Mutating an antibody Fv against hypoxanthine phosphoribosyltransferase

The target is hypoxanthine phosphoribosyltransferase: MARIKLIDKVFETSITETQIQEHVKAVADRINKDMADKNPLLLAVLNGSFMFAADLMRMLTIPCEISFVKLASYQGTTSTGKIKEVIGINEDLAGRTVIIVEDIVESGLTIKRMIESLGTRSPKSIHICTLLIKPDRLTVPLDVEYAAFEIPNDFIVGYGLDYNQQGRNLRDIYTVVEE

The starting Fv, with VH and VL each numbered sequentially: VH: DVQLQESGPSLVKPSQTLSLTCSVTGDSITYEFWSWIRKFPGNRLEYMGFVFNGGITYYNPSLKSRISITRDTSKNQYYLDLNSVTTEDTATYYCANFIGEYWGQGTLVTVSA VL: DIVLTQSPATLSVTPGNSVSLSCRASQSVGKRLHWYQQKSHESPRLLIKYATTLNSGIPSRFSGSGSGTDFTLSINSVETEDFGMYFCQQTNGGLYTFGGGTKLEIK

Folding the sequences together gives this model.
């Protein structure tokens, strides 16, 4: 297993590029089968999902659309409790099959808040696709339909995930090592 | 192919809780929005609310203090609880998916002493 | 609250003729307006979704038009099976309200 240093932390390879591509392909195959006649709209949550979303789209063989959103955790929970969008959605969601694309699902709270916001736009259905899920961290009773990997509660980087904006361009996924 | 069926009591006393079950067959309830709607005497329809994944709900504000909608995906069922009913809650209750592509047959619930 | 006003309350028609049913919203609902038919002792049946989209299995003599506040359901060459109640519903946030209905009856 290769080791790398990002800033003040050392990381070790935990999921290789080959494993990532195999599991992303398996997710794509399921979506291709399930959504063949639904023209799904993928809503990819920036920044961390960008690499997963790109690979996923290249493996989808059905009519589909993609848009990107970027959420701010800061002012998104003002006195109204609503998520603030840094980059919003202009597409008409009415009657659409929507697939939220995330890099990682931990507590599920961000996705729950997204669904609450998106539901006001009358989509037909909302589905969740994530590269990684930490099932032990999940506090929302959320059924996640498409997950490429289930992982323990570790700190990870690579393939779009970052440590202080570093490491998103790594081909493999790395886990922090104790030092 | 998708079918919805309401079940529950047809008579409820004032101040009690009205509890109904919607059983869905032919498809999974997991990833869609599922609704309760009622029709009063005189043909007035009222949207009561929906339930979705993650325990996400919407409730008609006029019912918000009294209504609860829940689901059990392992049974492919969702539920209505309406607390503190009065005779004004007498209606035919329907379950349906959010945009009304599928409806149950409806169940008449009478609230009387 | 968004109020939907349907007119007329009752519409009498001879089979074979065409009709239009009106639904007016008190504020814009975009295209989030749906049309239902309900016959005696039956559940509502979705005809038109999102103002203009014909629901699967609905005869092409039904069509919907409009956006914003003014919406129309059209029935081209009414058949005897078309008689009954017609409701509009909006799903543009808030209360997801229904109109009061239009009764379509034989002349």
């Amino acid at each position: 297993m290769a080791r790398i240093k990002l800033i003040d932390k050392v990381f070790e390879t935990s999921i290789t590029e080959t494993q990532i591509q195999e599991h992303v392909k398996a997710v794509a195959d399921r979506i291709n089968k399930d959504m063949a006649d639904k023209n799904p709209l993928l809503l990819a949550v920036l920044n961390g999902s960008f690499m997963f979303a790109a690979d996923l789209m290249r493996m989808l063989t059905i009519p589909c659309e993609i848009s990107f959103v970027k959420l701010a955790s800061y002012q998104g929970t003002t006195s109204t409790g609503k998520i603030k969008e840094v980059i919003g959605i202009n597409e008409d969601l009415a009657g659409r099959t929507v697939i939220i694309v995330e890099d990682i699902v931990e507590s599920g709270l961000t996705i729950k808040r997204m669904i609450e916001s998106l539901g006001t736009r009358s989509p037909k259905s909302i589905h969740i696709c994530t590269l990684l899920i930490k099932p032990d961290r999940l506090t929302v009773p959320l059924d996640v339909e498409y997950a490429a990997f289930e992982i323990p509660n570790d700190f990870i980087v690579g393939y779009g995930l970052d440590y202080n904006q570093q490491g998103r361009n790594l081909r493999d996924i790395y886990t922090v090592v104790e030092e | 192919d998708v079918q919805l069926q309401e079940s529950g009591p047809s008579l409820v006393k004032p101040s009690q809780t009205l509890s109904l079950t919607c059983s869905v067959t032919g498809d999974s309830i997991t990833y869609e929005f599922w609704s309760w709607i009622r029709k009063f005497p005189g043909n007035r329809l009222e949207y009561m609310g929906f339930v979705f994944n993650g325990g996400i709900t919407y409730y008609n504000p006029s019912l918000k203090s009294r209504i609860s909608i829940t689901r059990d995906t392992s049974k492919n069922q969702y539920y209505l609880d309406l607390n503190s009913v009065t005779t004004e809650d007498t209606a035919t209750y329907y379950c349906a998916n959010f945009i009304g592509e599928y409806w149950g047959q409806g169940t008449l619930v009478t609230v009387s002493a | 609250d968004i109020v939907l006003t349907q007119s007329p309350a009752t519409l009498s028609v001879t089979p074979g003729n065409s009709v239009s049913l009106s639904c007016r919203a008190s504020q814009s609902v975009g295209k989030r307006l749906h049309w239902y038919q309900q016959k005696s002792h039956e559940s509502p049946r979705l005809l038109i979704k999102y103002a203009t989209t014909l629901n699967s299995g609905i005869p092409s003599r039904f069509s919907g038009s409009g956006s914003g506040t003014d919406f129309t359901l059209s029935i081209n060459s009414v058949e005897t099976e078309d008689f009954g109640m017609y409701f509009c519903q909006q799903t543009n946030g808030g209360l997801y309200t229904f109109g009061g209905g239009t009764k379509l009856e034989i002349k």

All structures and binding outcomes here are computed predictions, not measurements.

Round 1 tries VH T30->S + VH F52->L + VL T91->G. On the target, VH T30 touches D143, VH F52 lies against I115 and I126, and VL T91 hydrogen-bonds to S122. Predicted binding is about the same, so the starting design stays. The serine adds a hydrogen bond to target D143, the leucine loses I126, and the glycine holds S122 only through its backbone. Gains and losses may cancel.

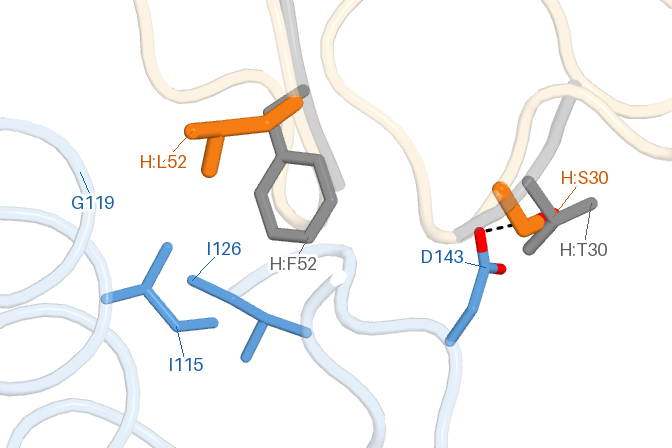
VH F52->L and VH T30->S near target I115, I126 and D143, with old side chains gray, new ones orange and target residues blue. In every panel, a dashed line is a polar contact in that particular model; only those that persist from model to model count as bonds in the text.

Round 2 makes VL Y50->F in CDR-L2, where the tyrosine touches target A94 and G95 and hydrogen-bonds to the backbones of G95 and S122. Predicted affinity rises, making this the best design so far. The phenylalanine rests against target A94 and S122 without those bonds. Burying a hydroxyl means stripping away its water, and the bonds perhaps do not repay that cost.

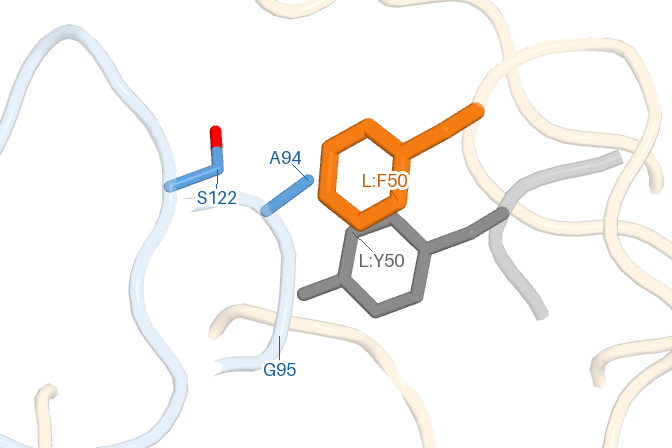
VL Y50->F beside target A94, G95 and S122.

Round 3 tests VH I56->V + VH I99->V. The first isoleucine meets target helix residues K112, I115 and E116, and the second meets target K124. Predicted binding hardly moves, and neither mutation is kept. VH V56 loses target K112 and VH V99 has no lasting contact, suggesting that the deleted methyl groups contribute little.

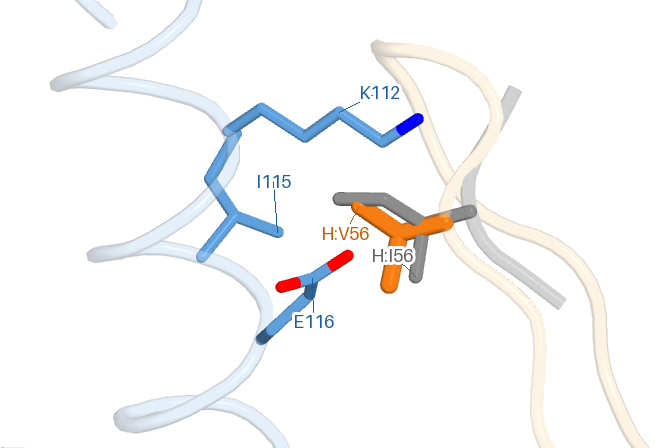
VH I56->V beside target K112, I115 and E116.

Round 4 combines VH I56->V + VH F98->L + VL T91->L. VH I56 lies on the target helix, VH F98 touches target S122, and VL T91 now only grazes target T120 and S122. The design is predicted to bind far better, and all three mutations carry forward.

VH V56 keeps the helix contacts, while VH L98 scarcely reaches the target. VL L91 presses against target S122 and bonds to it through its backbone. Nearby, VL G93 and VL Y96 gain hydrogen bonds to the target backbone at T120 and G119, respectively. CDR-L3 may be seated better, though no single mutation can take the credit.

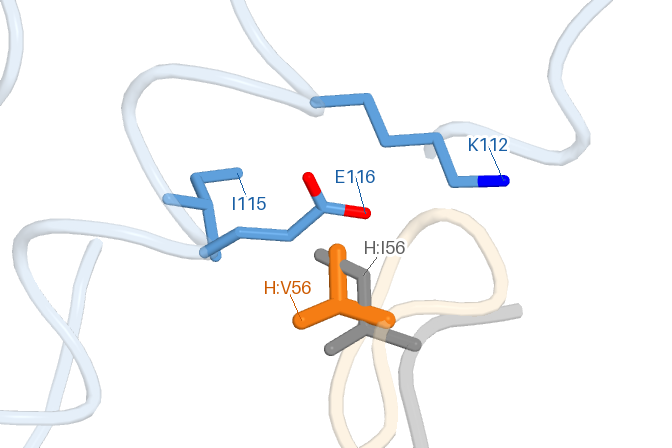
VH I56->V with target K112, I115 and E116.

Round 5 introduces VH G54->F in CDR-H2, where the glycine shares a backbone hydrogen bond with target P141. Predicted binding is weaker, so glycine stays. The bond survives and the ring reaches target I111, I115, I128 and L142, but VH N53 loses target D143 and VH V56 loses target K112. The added bulk probably displaces its neighbors, costing more than the hydrophobic contact returns.

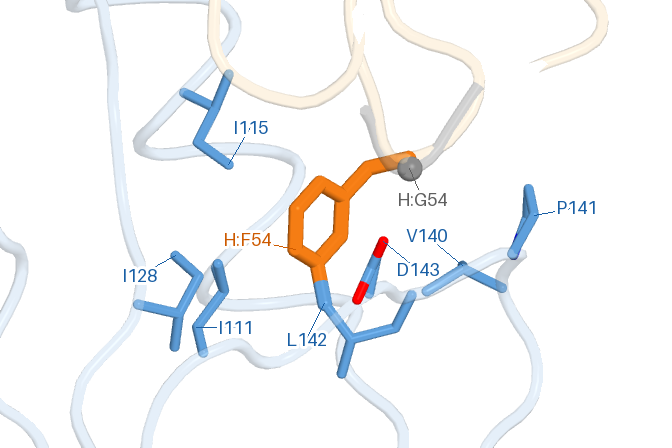
VH G54->F among target I111, I115, I128, P141 and L142.

Round 6 makes VL G93->N, at a glycine bonded backbone to backbone with target T120. Predicted affinity is essentially unchanged, and the mutation is dropped. The asparagine merely brushes target T120, so that bond alone seems dispensable.

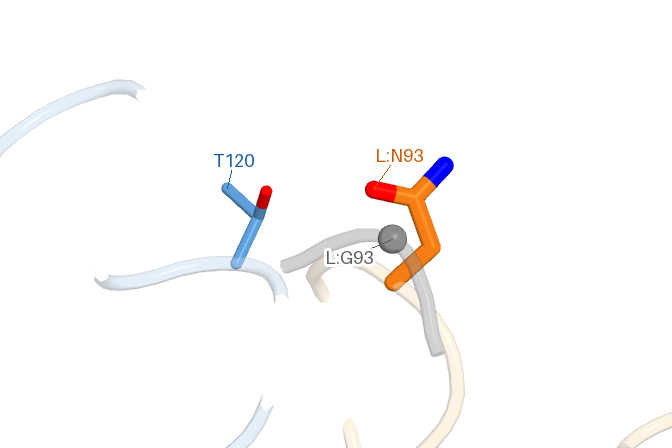
VL G93->N beside target T120.

Round 7 pairs VL R32->Y + VL G94->P. The CDR-L1 arginine forms a salt bridge with target D92, touches A94 and hydrogen-bonds to S122, while the CDR-L3 glycine grazes target T120. Predicted binding is stronger, and this becomes the best design so far. The tyrosine hydrogen-bonds to target D92 and keeps A94, VL K31 takes over the salt bridge, and the proline settles on target T120. Proline may also stiffen the loop, lowering the cost of ordering it.

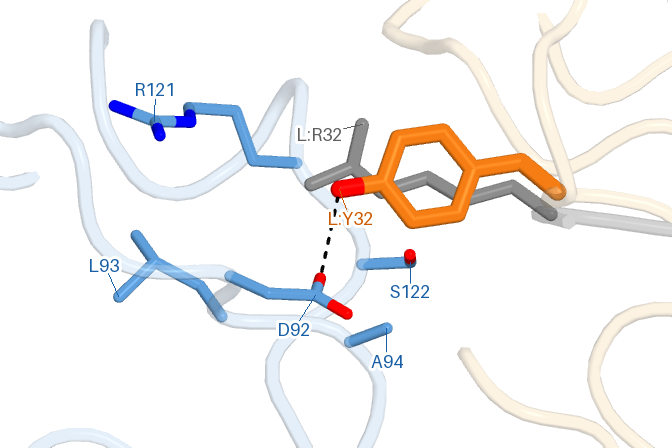
VL R32->Y near target D92, A94 and S122.

Round 8 tries VL Y96->F, where the tyrosine hydrogen-bonds to the target backbone at G119 and S122. Predicted binding holds level, so tyrosine remains. The phenylalanine only skims both residues, while VL Y32 gains contact with target S122. The hydroxyl's bonds apparently bring little net benefit.

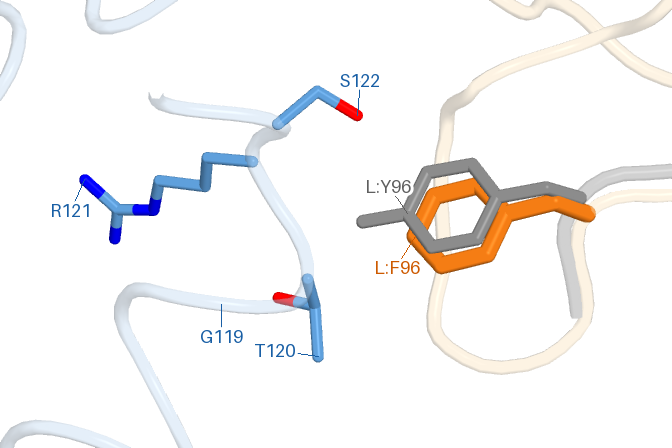
VL Y96->F beside target G119 through S122.

Round 9 tests VH N53->Y + VL P94->F. The asparagine touches target D143 and bonds to its backbone, and the proline sits on target T120. Predicted affinity falls sharply, and both mutations are discarded. The tyrosine leaves target D143 for I115, I128, L142 and the backbone of I126, while the phenylalanine covers target G119 and T120. VH F33 loses target I115 and P123. As in round 5, bulk in CDR-H2 may unsettle existing contacts, although losing the proline could also matter.

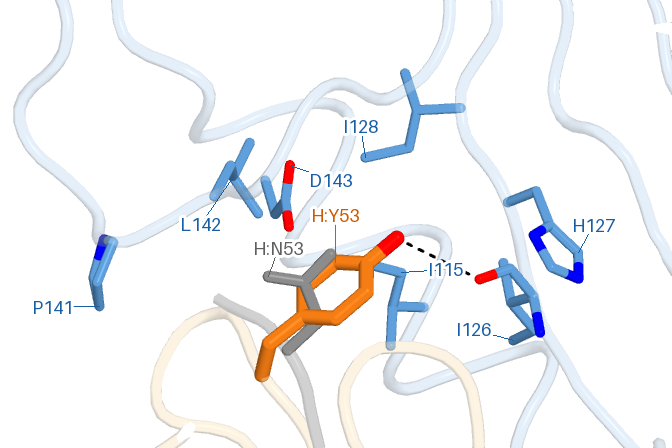
VH N53->Y among target I115, I126, I128, L142 and D143.

Round 10 makes VH T30->R in CDR-H1, where the threonine touches target D143. The design is predicted to bind about equally well and is not adopted. The arginine forms a salt bridge with target D143, perhaps adding little because VH R71 already pairs with that charge.

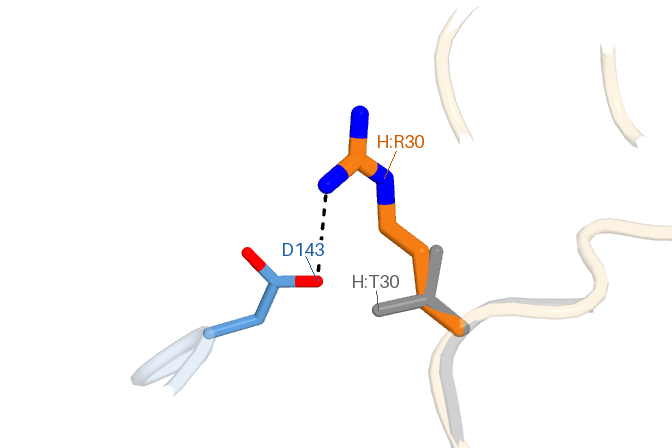
VH T30->R beside target D143.

Round 11 applies VH V56->I + VL Y32->R. The valine contacts target K112, I115 and E116, and the tyrosine contacts target D92 and A94. Predicted binding is similar, so the best design so far stands. The isoleucine meets the same residues, and the arginine regains its bond to target S122 and takes the D92 salt bridge back from VL K31. This hints that VL P94 matters more in round 7, though it is not tested alone.

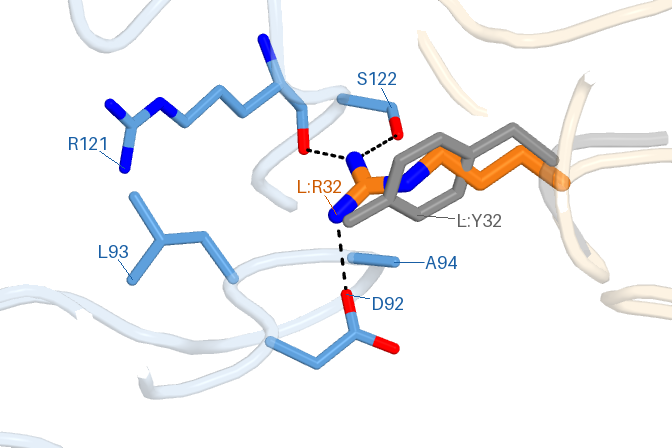
VL Y32->R near target D92, A94 and S122.

Round 12 combines VH E32->G + VH F33->Y + VL P94->D. The glutamate pairs with target K124 and touches S125, the phenylalanine spans target I115, G119, P123 and I126, and the proline meets target T120. Predicted binding is much weaker, and none is kept. The glycine loses the salt bridge, the tyrosine bonds to the backbone of target I115 but loses P123, and the aspartate makes no stable contact. Several supports go at once, so any of the three could be responsible.

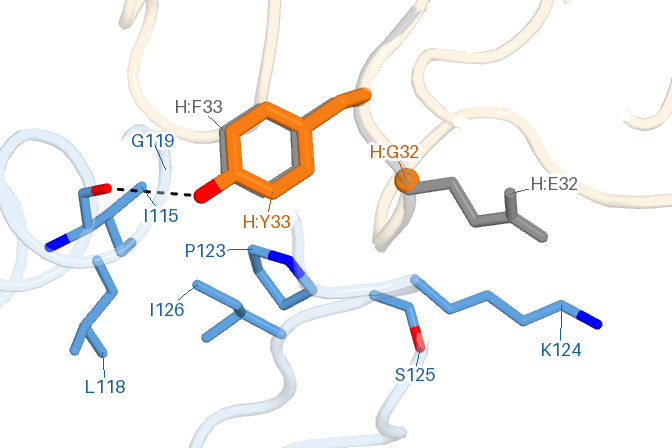
VH F33->Y and VH E32->G near target I115, G119, P123, K124 and I126.

Round 13 tries VH N53->Q, at the asparagine bonded to the backbone of target D143. Predicted affinity stays about level, and asparagine is retained. The glutamine preserves that bond and reaches target L142. VH Y31 gains a hydrogen bond to target D143 as VH R71 loses its salt bridge, plausibly an even trade.

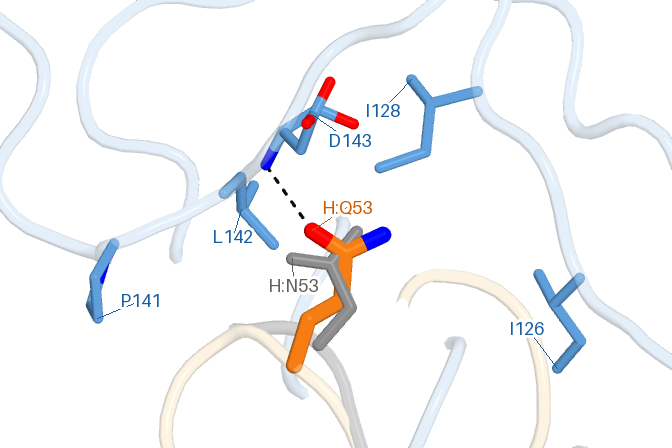
VH N53->Q near target P141, L142 and D143.

Round 14 tests VH F33->V + VH F52->R + VL Y96->N. Both phenylalanines cover target I115 and I126, and the tyrosine bonds to target G119 and S122. The design is predicted to bind far worse and is set aside. The valine only grazes target K124, the arginine bonds to the backbone of target I115, and the asparagine has no lasting contact. VH E32 also loses its salt bridge, and VH N53 its hold on target D143. Uncovering the hydrophobic patch is a likely cause, though the mutations cannot be separated.

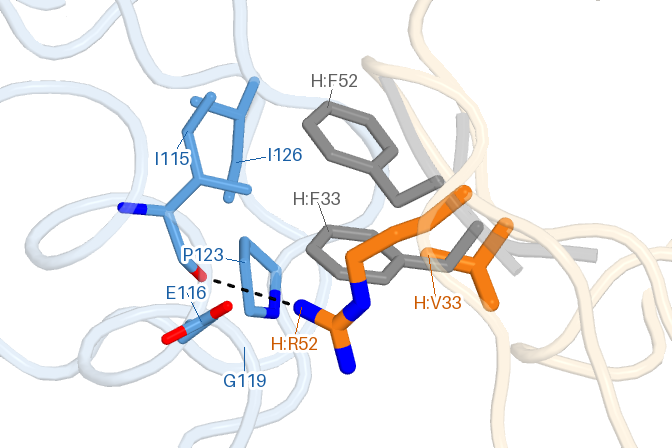
VH F33->V and VH F52->R near target I115, G119, P123 and I126.

The best design overall comes from round 7 and is predicted to bind far better than the start. It carries VH I56->V + VH F98->L + VL R32->Y + VL Y50->F + VL T91->L + VL G94->P.

Its sequence is: VH: DVQLQESGPSLVKPSQTLSLTCSVTGDSITYEFWSWIRKFPGNRLEYMGFVFNGGVTYYNPSLKSRISITRDTSKNQYYLDLNSVTTEDTATYYCANLIGEYWGQGTLVTVSA VL: DIVLTQSPATLSVTPGNSVSLSCRASQSVGKYLHWYQQKSHESPRLLIKFATTLNSGIPSRFSGSGSGTDFTLSINSVETEDFGMYFCQQLNGPLYTFGGGTKLEIK

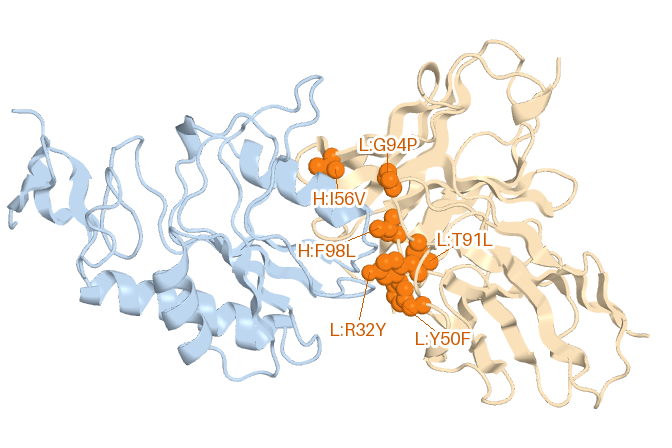
The final complex, with the target pale blue, the binder pale orange and side chains that differ from the start as orange spheres.

Against this target, the predictions favor phenylalanines at VH 33 and 52 over target I115 and I126, with charged partners around them: VH E32 and VH E101 for target K124, VH R71 for target D143, and a basic CDR-L1 residue for target D92. They prefer phenylalanine to tyrosine at VL 50. They also favor VL L91 against target S122 and VL P94 against target T120, although the evidence for these, as for the VH phenylalanines, comes from combined mutations.

VH 30, VH 56 and VL 32 appear tolerant of the substitutions tried, and an extra hydrogen bond or salt bridge need not raise predicted affinity. The favored designs keep an amide side chain at VH 53 and glycine at VH 54, avoid aromatic bulk at both, and do not trade the central hydrophobic contacts for small or charged side chains.